# Interface edits to a minibinder against a killer suppression protein

The target was the killer suppression protein from Mycobacterium.

Target sequence: MVGRDYLRGGSEQRGRFGGILIIVSFATPELRLLCEEPKVAKAKLGDDVARLLRARLADLRSADGLLDLPTGNPRIDGDSYLLDLGSSATMRWEPYGRSAKPAENGLLDWGRVNRVKLVQIDRNTR

Starting binder sequence: MSKKEKKKEEEKKKKKKKYKKAIERKEKRLEELLESGAGDDPDDMEEIIELIDNIIFLYIKMKNL

Folding the sequences together gives this model.
Amino acid sequence: MVGRDYLRGGSEQRGRFGGILIIVSFATPELRLLCEEPKVAKAKLGDDVARLLRARLADLRSADGLLDLPTGNPRIDGDSYLLDLGSSATMRWEPYGRSAKPAENGLLDWGRVNRVKLVQIDRNTR
Amino acid sequence: MSKKEKKKEEEKKKKKKKYKKAIERKEKRLEELLESGAGDDPDDMEEIIELIDNIIFLYIKMKNL
């Protein structure tokens, strides 16, 4: 039976309800504008950070899970998920929607979080 | 074509394939929500709106590779 696993796929065939995927949203209209308008991002964050921002957004929107991102030093800090924008800034994301429910032990299962919203971008000290 | 240019081109191909796969998965999820009558649940409506936004972003990103 070679149906769905003929190759590389790893297409992660999903049942009729589809698969786990990451959906990105933004906590405020201002953050959405920052992330969706390159001119605003460049004015506020500088050219380099703005470029990284769009790259990390693409990484998140195309990832199979939050812990699988290839760059940005993905990590958990309490109830937040952090992604770096190079050495100068860090994005703070929070889960939302149904995927934000804690497990029975009161801890969030980050491997099952599939909806995150950007809550702030912090400038790092070096 | 240099080694560096070949590696860069290969990375673009991998990204394009990844974005296309993500778009297809999100489109499938969107279709499921629309078929189930998702307008009855505000959380599902929010997910529909966000899926559309995410798909458009990925499409533009993929076309600009």

All structures and effects below were computed, and none was confirmed by experiment.

## Design 1

K3N/Y19F/E50D had a large positive predicted effect and became the baseline. Binder E50 had hydrogen-bonded to target S25, whereas the shorter D50 bonded to target Y96, which also gained contact with binder E46. Binder F19 retained the tyrosine's contacts with target A58 and S62, and position 3 stayed outside the interface. Engaging Y96 may have helped, but no edit was tested alone.

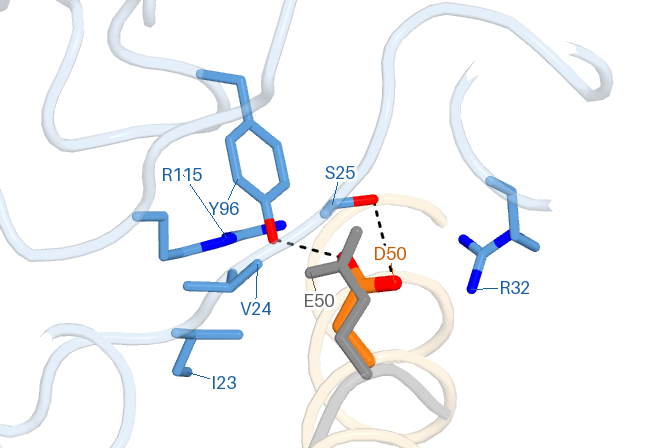
E50D, with the old side chain in gray, the new in orange, and target residues including S25 and Y96 in blue. The close-ups each come from a single predicted structure, whose polar contacts are dashed; only those that persist from model to model count as bonds in the text.

## Design 2

K26Y/F57R was predicted to weaken binding and was dropped. Binder Y26 added contact with target I23. Binder R57 formed a salt bridge with target E36 but lay near the like-charged target R32. The pose shifted, and binder K18 and F19 lost contact with target S62. Repulsion or this displacement may have outweighed the gains.

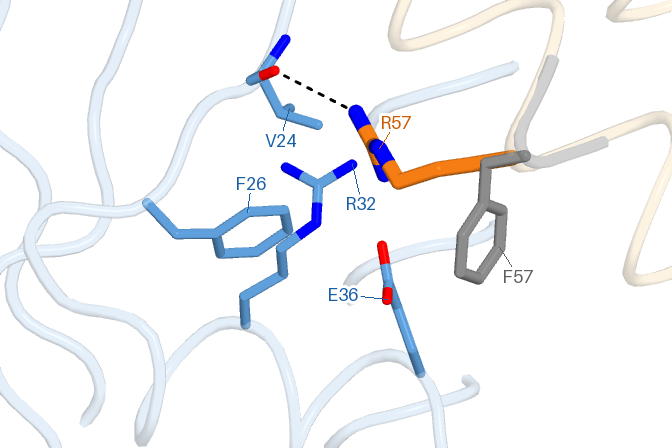
F57R near target R32 and E36, with the old binder overlaid on the new pose.

## Design 3

The predicted effect of K26V/K28H/L51F was strongly negative, and the baseline stood. Binder K26 had hydrogen-bonded to the target backbone at I22 and R61, binder L51 had rested against target I23, and position 28 had no stable contact. Valine's side chain cannot form those bonds, but the design could not be placed reliably, leaving the cause uncertain.

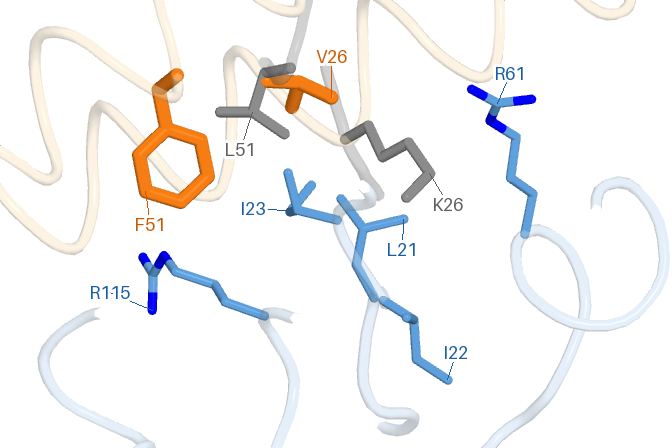
K26V and L51F with target L21, I22, I23 and R61.

## Design 4

K26Y/K61D was predicted to strengthen binding and was carried forward. Like the lysine, binder Y26 touched target L21 and bonded to the I22 backbone, but it also lay against target I23 and R61. A ring bearing a hydroxyl plausibly suited this mix of nonpolar surface and exposed backbone. Binder position 61 lost contact with target A58. Since K26Y also appeared in design 2, the outcome seemed to depend on its companion edit.

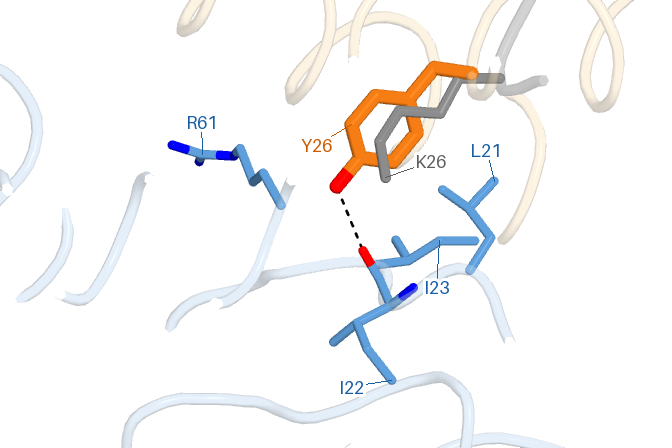
K26Y with target L21, I22, I23 and R61.

## Design 5

K21R left predicted binding essentially unchanged and was not kept. Neither lysine nor arginine at this site on the binder's first helix made lasting contact with the target.

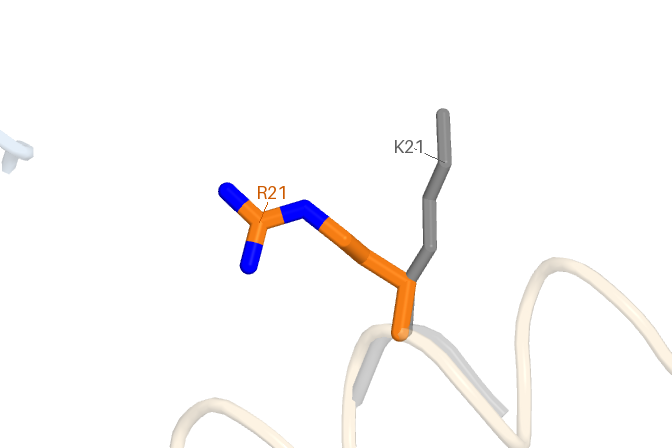
K21R, with no target residue near enough to be drawn.

## Design 6

For D53M, the predicted effect was negative, so aspartate was retained. D53, on the binder's second helix, had formed a salt bridge with target R32, while methionine only grazed target R32 and E36. A nonpolar side chain probably offered little to this charged patch.

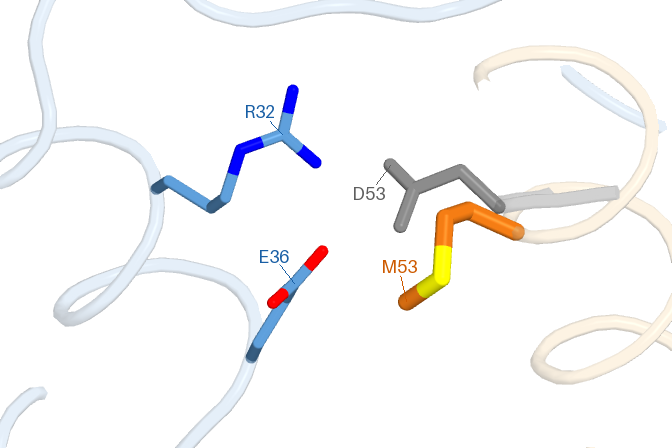
D53M with target R32 and E36.

## Design 7

F57Q had a positive predicted effect and entered the baseline. Binder F57 had lain against target F26, C35, E36 and R61. Glutamine kept the E36 and R61 contacts and added a hydrogen bond to target R54, suggesting that a neutral polar group suited these mixed charges. Elsewhere, binder E47 gained a salt bridge with target R115, and binder D50 a hydrogen bond to target S25.

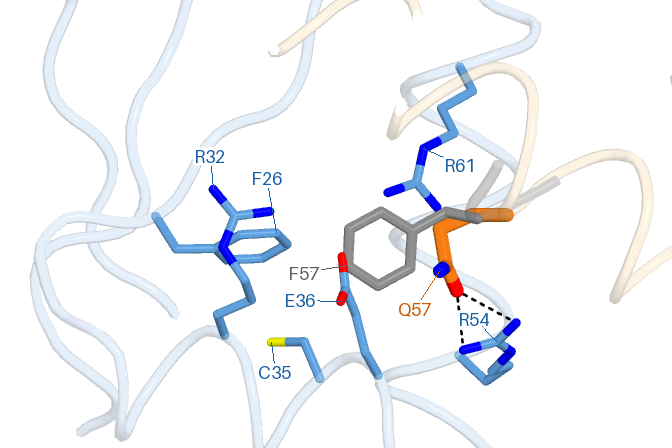
F57Q with target F26, C35, E36, R54 and R61.

## Design 8

The predicted effect of K18R was neutral, and the edit was set aside. Arginine preserved the lysine's contact with target S62 and added a salt bridge to target D59, without evident benefit.

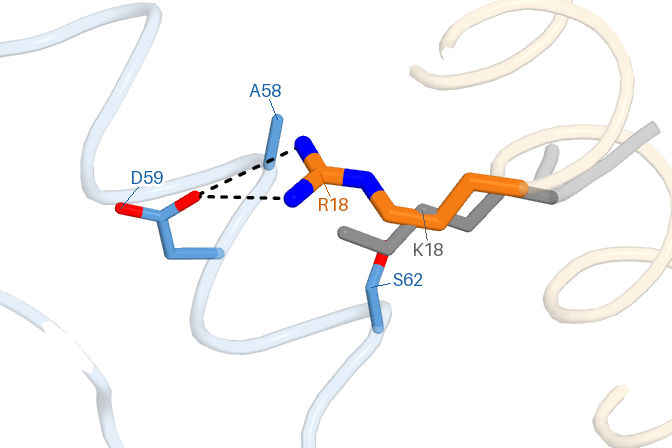
K18R with target A58, D59 and S62.

## Design 9

K21R/D41E/I49D was predicted to weaken binding greatly and was discarded. The binder adopted a different pose. Its position 41 exchanged a salt bridge with target R98 for a backbone hydrogen bond to target Y96. Position 49, previously outside the interface, engaged target G97, R98 and R115, while binder R21 remained free. The added acid may have encouraged a less favorable arrangement.

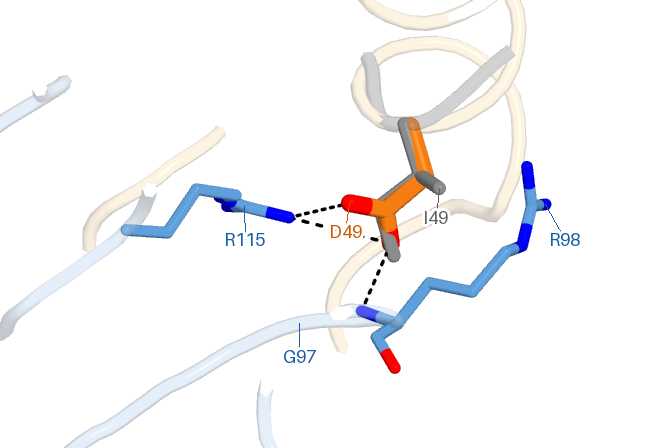
I49D near target G97, R98 and R115, with the old binder overlaid on the new pose.

## Design 10

K13A/K18R made little difference to predicted binding and was not adopted. Binder position 13 had no persistent target contact before or after. Binder R18 again paired with target D59, echoing design 8.

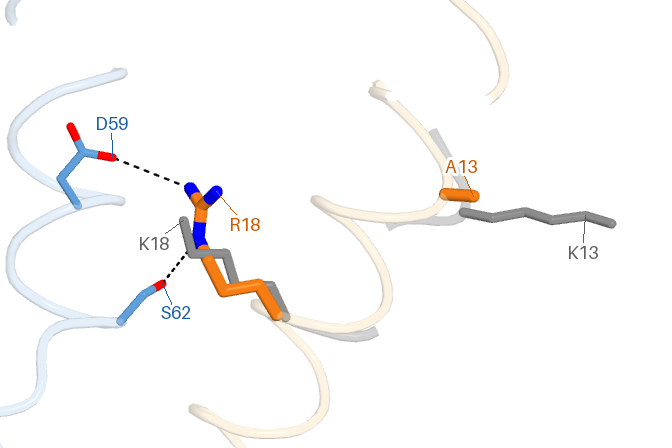
K18R and K13A with target D59 and S62.

## Design 11

With D53S/K63A/N64D, predicted binding stayed about level, and the baseline was kept. Binder S53 replaced the salt bridge to target R32 with a hydrogen bond, possibly preserving a polar link that methionine could not. Binder D64 paired with target R54, which lost its bond to binder Q57, and position 63 remained uninvolved. Gains and losses may have cancelled.

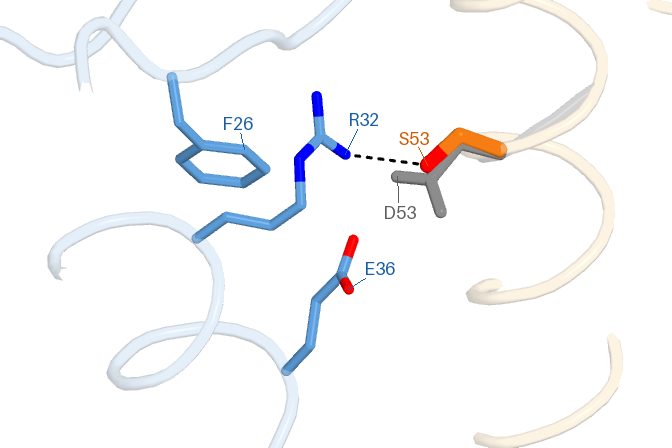
D53S with target F26, R32 and E36.

## Design 12

D44I/N54W had a large negative predicted effect and was rejected. Binder D44 had paired with target R98, and binder N54 had hydrogen-bonded to target R61 and the V24 backbone. No dependable pose emerged, so lost charge and crowding by tryptophan remained only possible explanations.

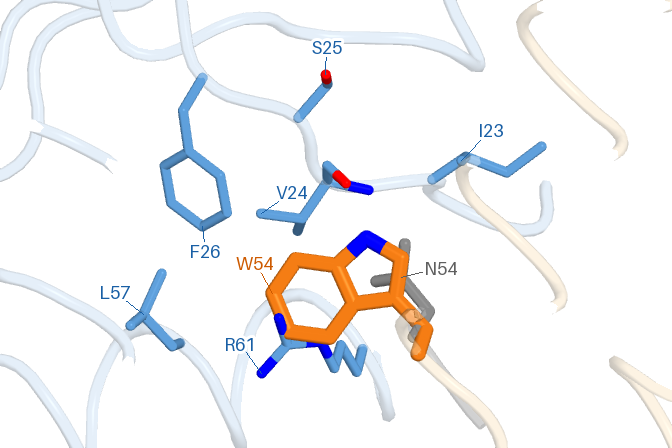
N54W, overlaid on the earlier pose, with target V24 and R61.

## Design 13

D43S/E47D/D61E was predicted to weaken binding sharply and was not retained. In the baseline, binder D43 formed salt bridges with target R98 and R115, binder E47 with target R115, and binder D61, by this stage, with target R54. Removing one acid and altering the reach of the others may have disrupted these pairings, although the new pose was too uncertain to tell.

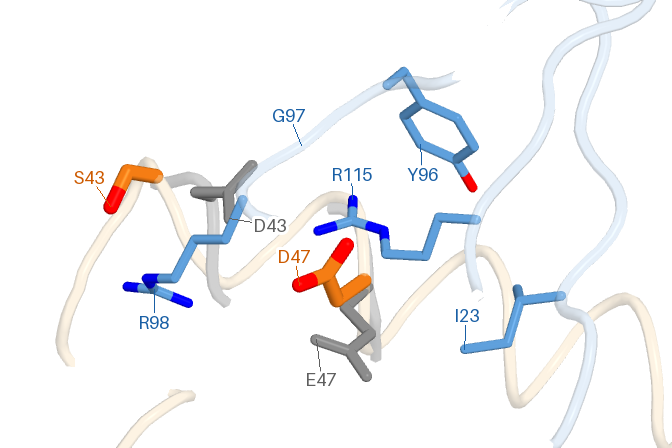
E47D and D43S, overlaid on the earlier pose, with target I23, R98 and R115.

## Design 14

For K18E/D50E/L51R, the predicted effect was strongly negative, leaving the baseline in place. Binder K18 had touched target S62, binder D50 had bonded to target S25 and Y96, and binder L51 had covered target I23. The design lacked a reliable pose, but placing a charge against nonpolar I23 was one plausible cost.

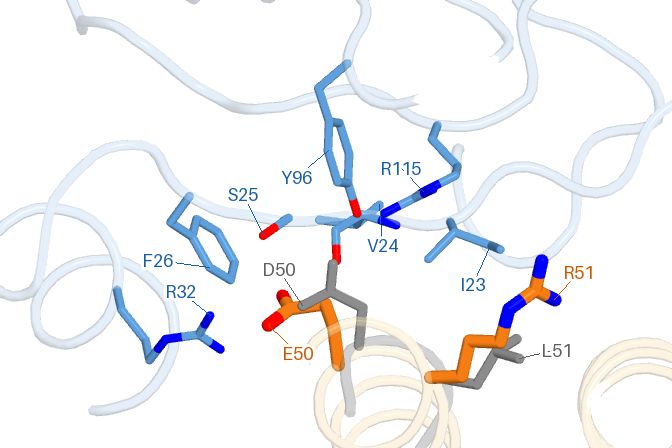
D50E and L51R, overlaid on the earlier pose, with target I23, S25 and Y96.

## Design 15

K21R, made on the baseline from design 7, had a negligible predicted effect and was left out. Unlike the lysine, arginine now formed a salt bridge with target D64, but this apparently contributed little.

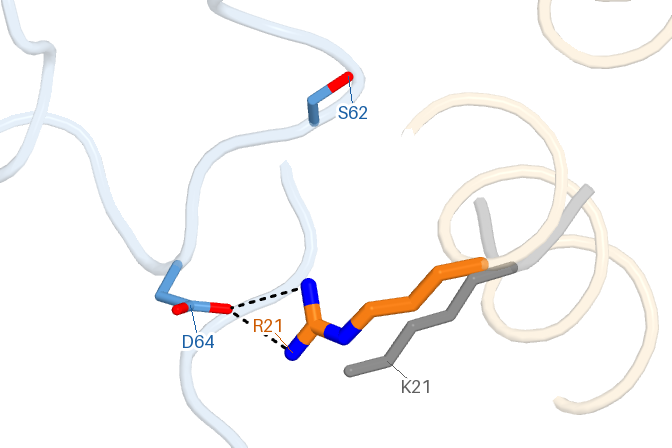
K21R with target S62 and D64.

## Design 16

E46Y/D50H/D53Q was predicted to weaken binding greatly and was dropped. The binder acids it replaced had engaged target Y96 and R115 (from E46), S25 and Y96 (from D50), and R32 (from D53). Losing negative charge opposite these arginines may have been costly, although the new contacts could not be established.

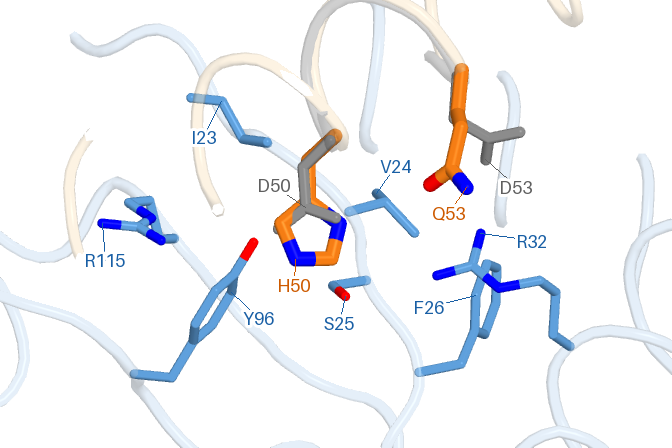
D50H and D53Q, overlaid on the earlier pose, with target S25, R32 and Y96.

## Design 17

E46R/N54Q had a large negative predicted effect and was not carried forward. Binder R46 bonded to target S25 but lost the glutamate's salt bridge with target R115. The longer binder Q54 kept the hydrogen bond to target R61 but lost that to the V24 backbone. Binder Y26 also lost packing against target I22 and I23. Either edit could have been responsible.

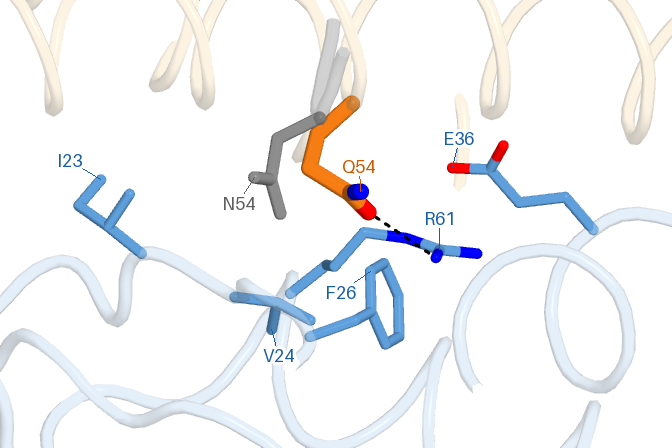
N54Q with target I23, V24 and R61.

## The resulting design and what the predictions favored

Design 7 was the best overall. It carried K3N/Y19F/K26Y/E50D/F57Q/K61D and was predicted to bind far better than the starting design.

Final binder sequence: MSNKEKKKEEEKKKKKKKFKKAIERYEKRLEELLESGAGDDPDDMEEIIDLIDNIIQLYIDMKNL

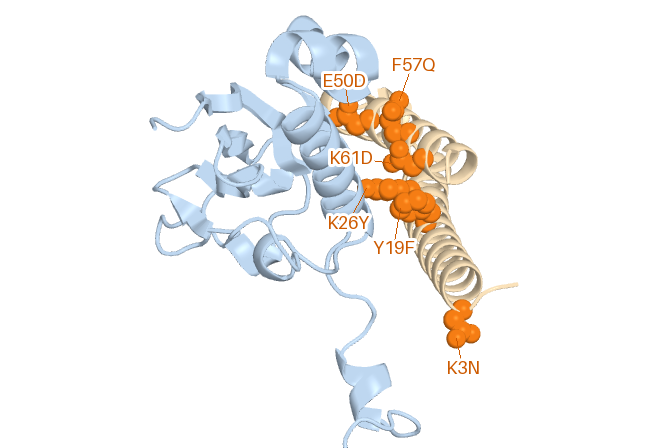
The final complex, with the target in pale blue, the binder in pale orange, and side chains differing from the start as orange spheres.

The predictions favored an acidic binder surface, formed by D41, D43, D44, E46 and E47, opposite target R98 and R115. Further along the second helix, they favored short polar side chains: binder D50 for target S25 and Y96, binder N54 for target R61 and the V24 backbone, and aspartate or possibly serine at position 53 for target R32. Neutral, polar Q57 was the only binder improvement isolated by a single edit.

In the best design, binder Y26 and L51 supplied aromatic and aliphatic cover for the target stretch from L21 to I23. Binder F19 met target A58, and binder D61 paired with target R54. The individual contributions of these residues were not resolved.

The predictions disfavored methionine at binder position 53, along with combinations that depleted the acidic surface, enlarged position 51 or 54, or placed arginine at 57. Extra salt bridges from binder positions 18 and 21 brought no appreciable predicted gain.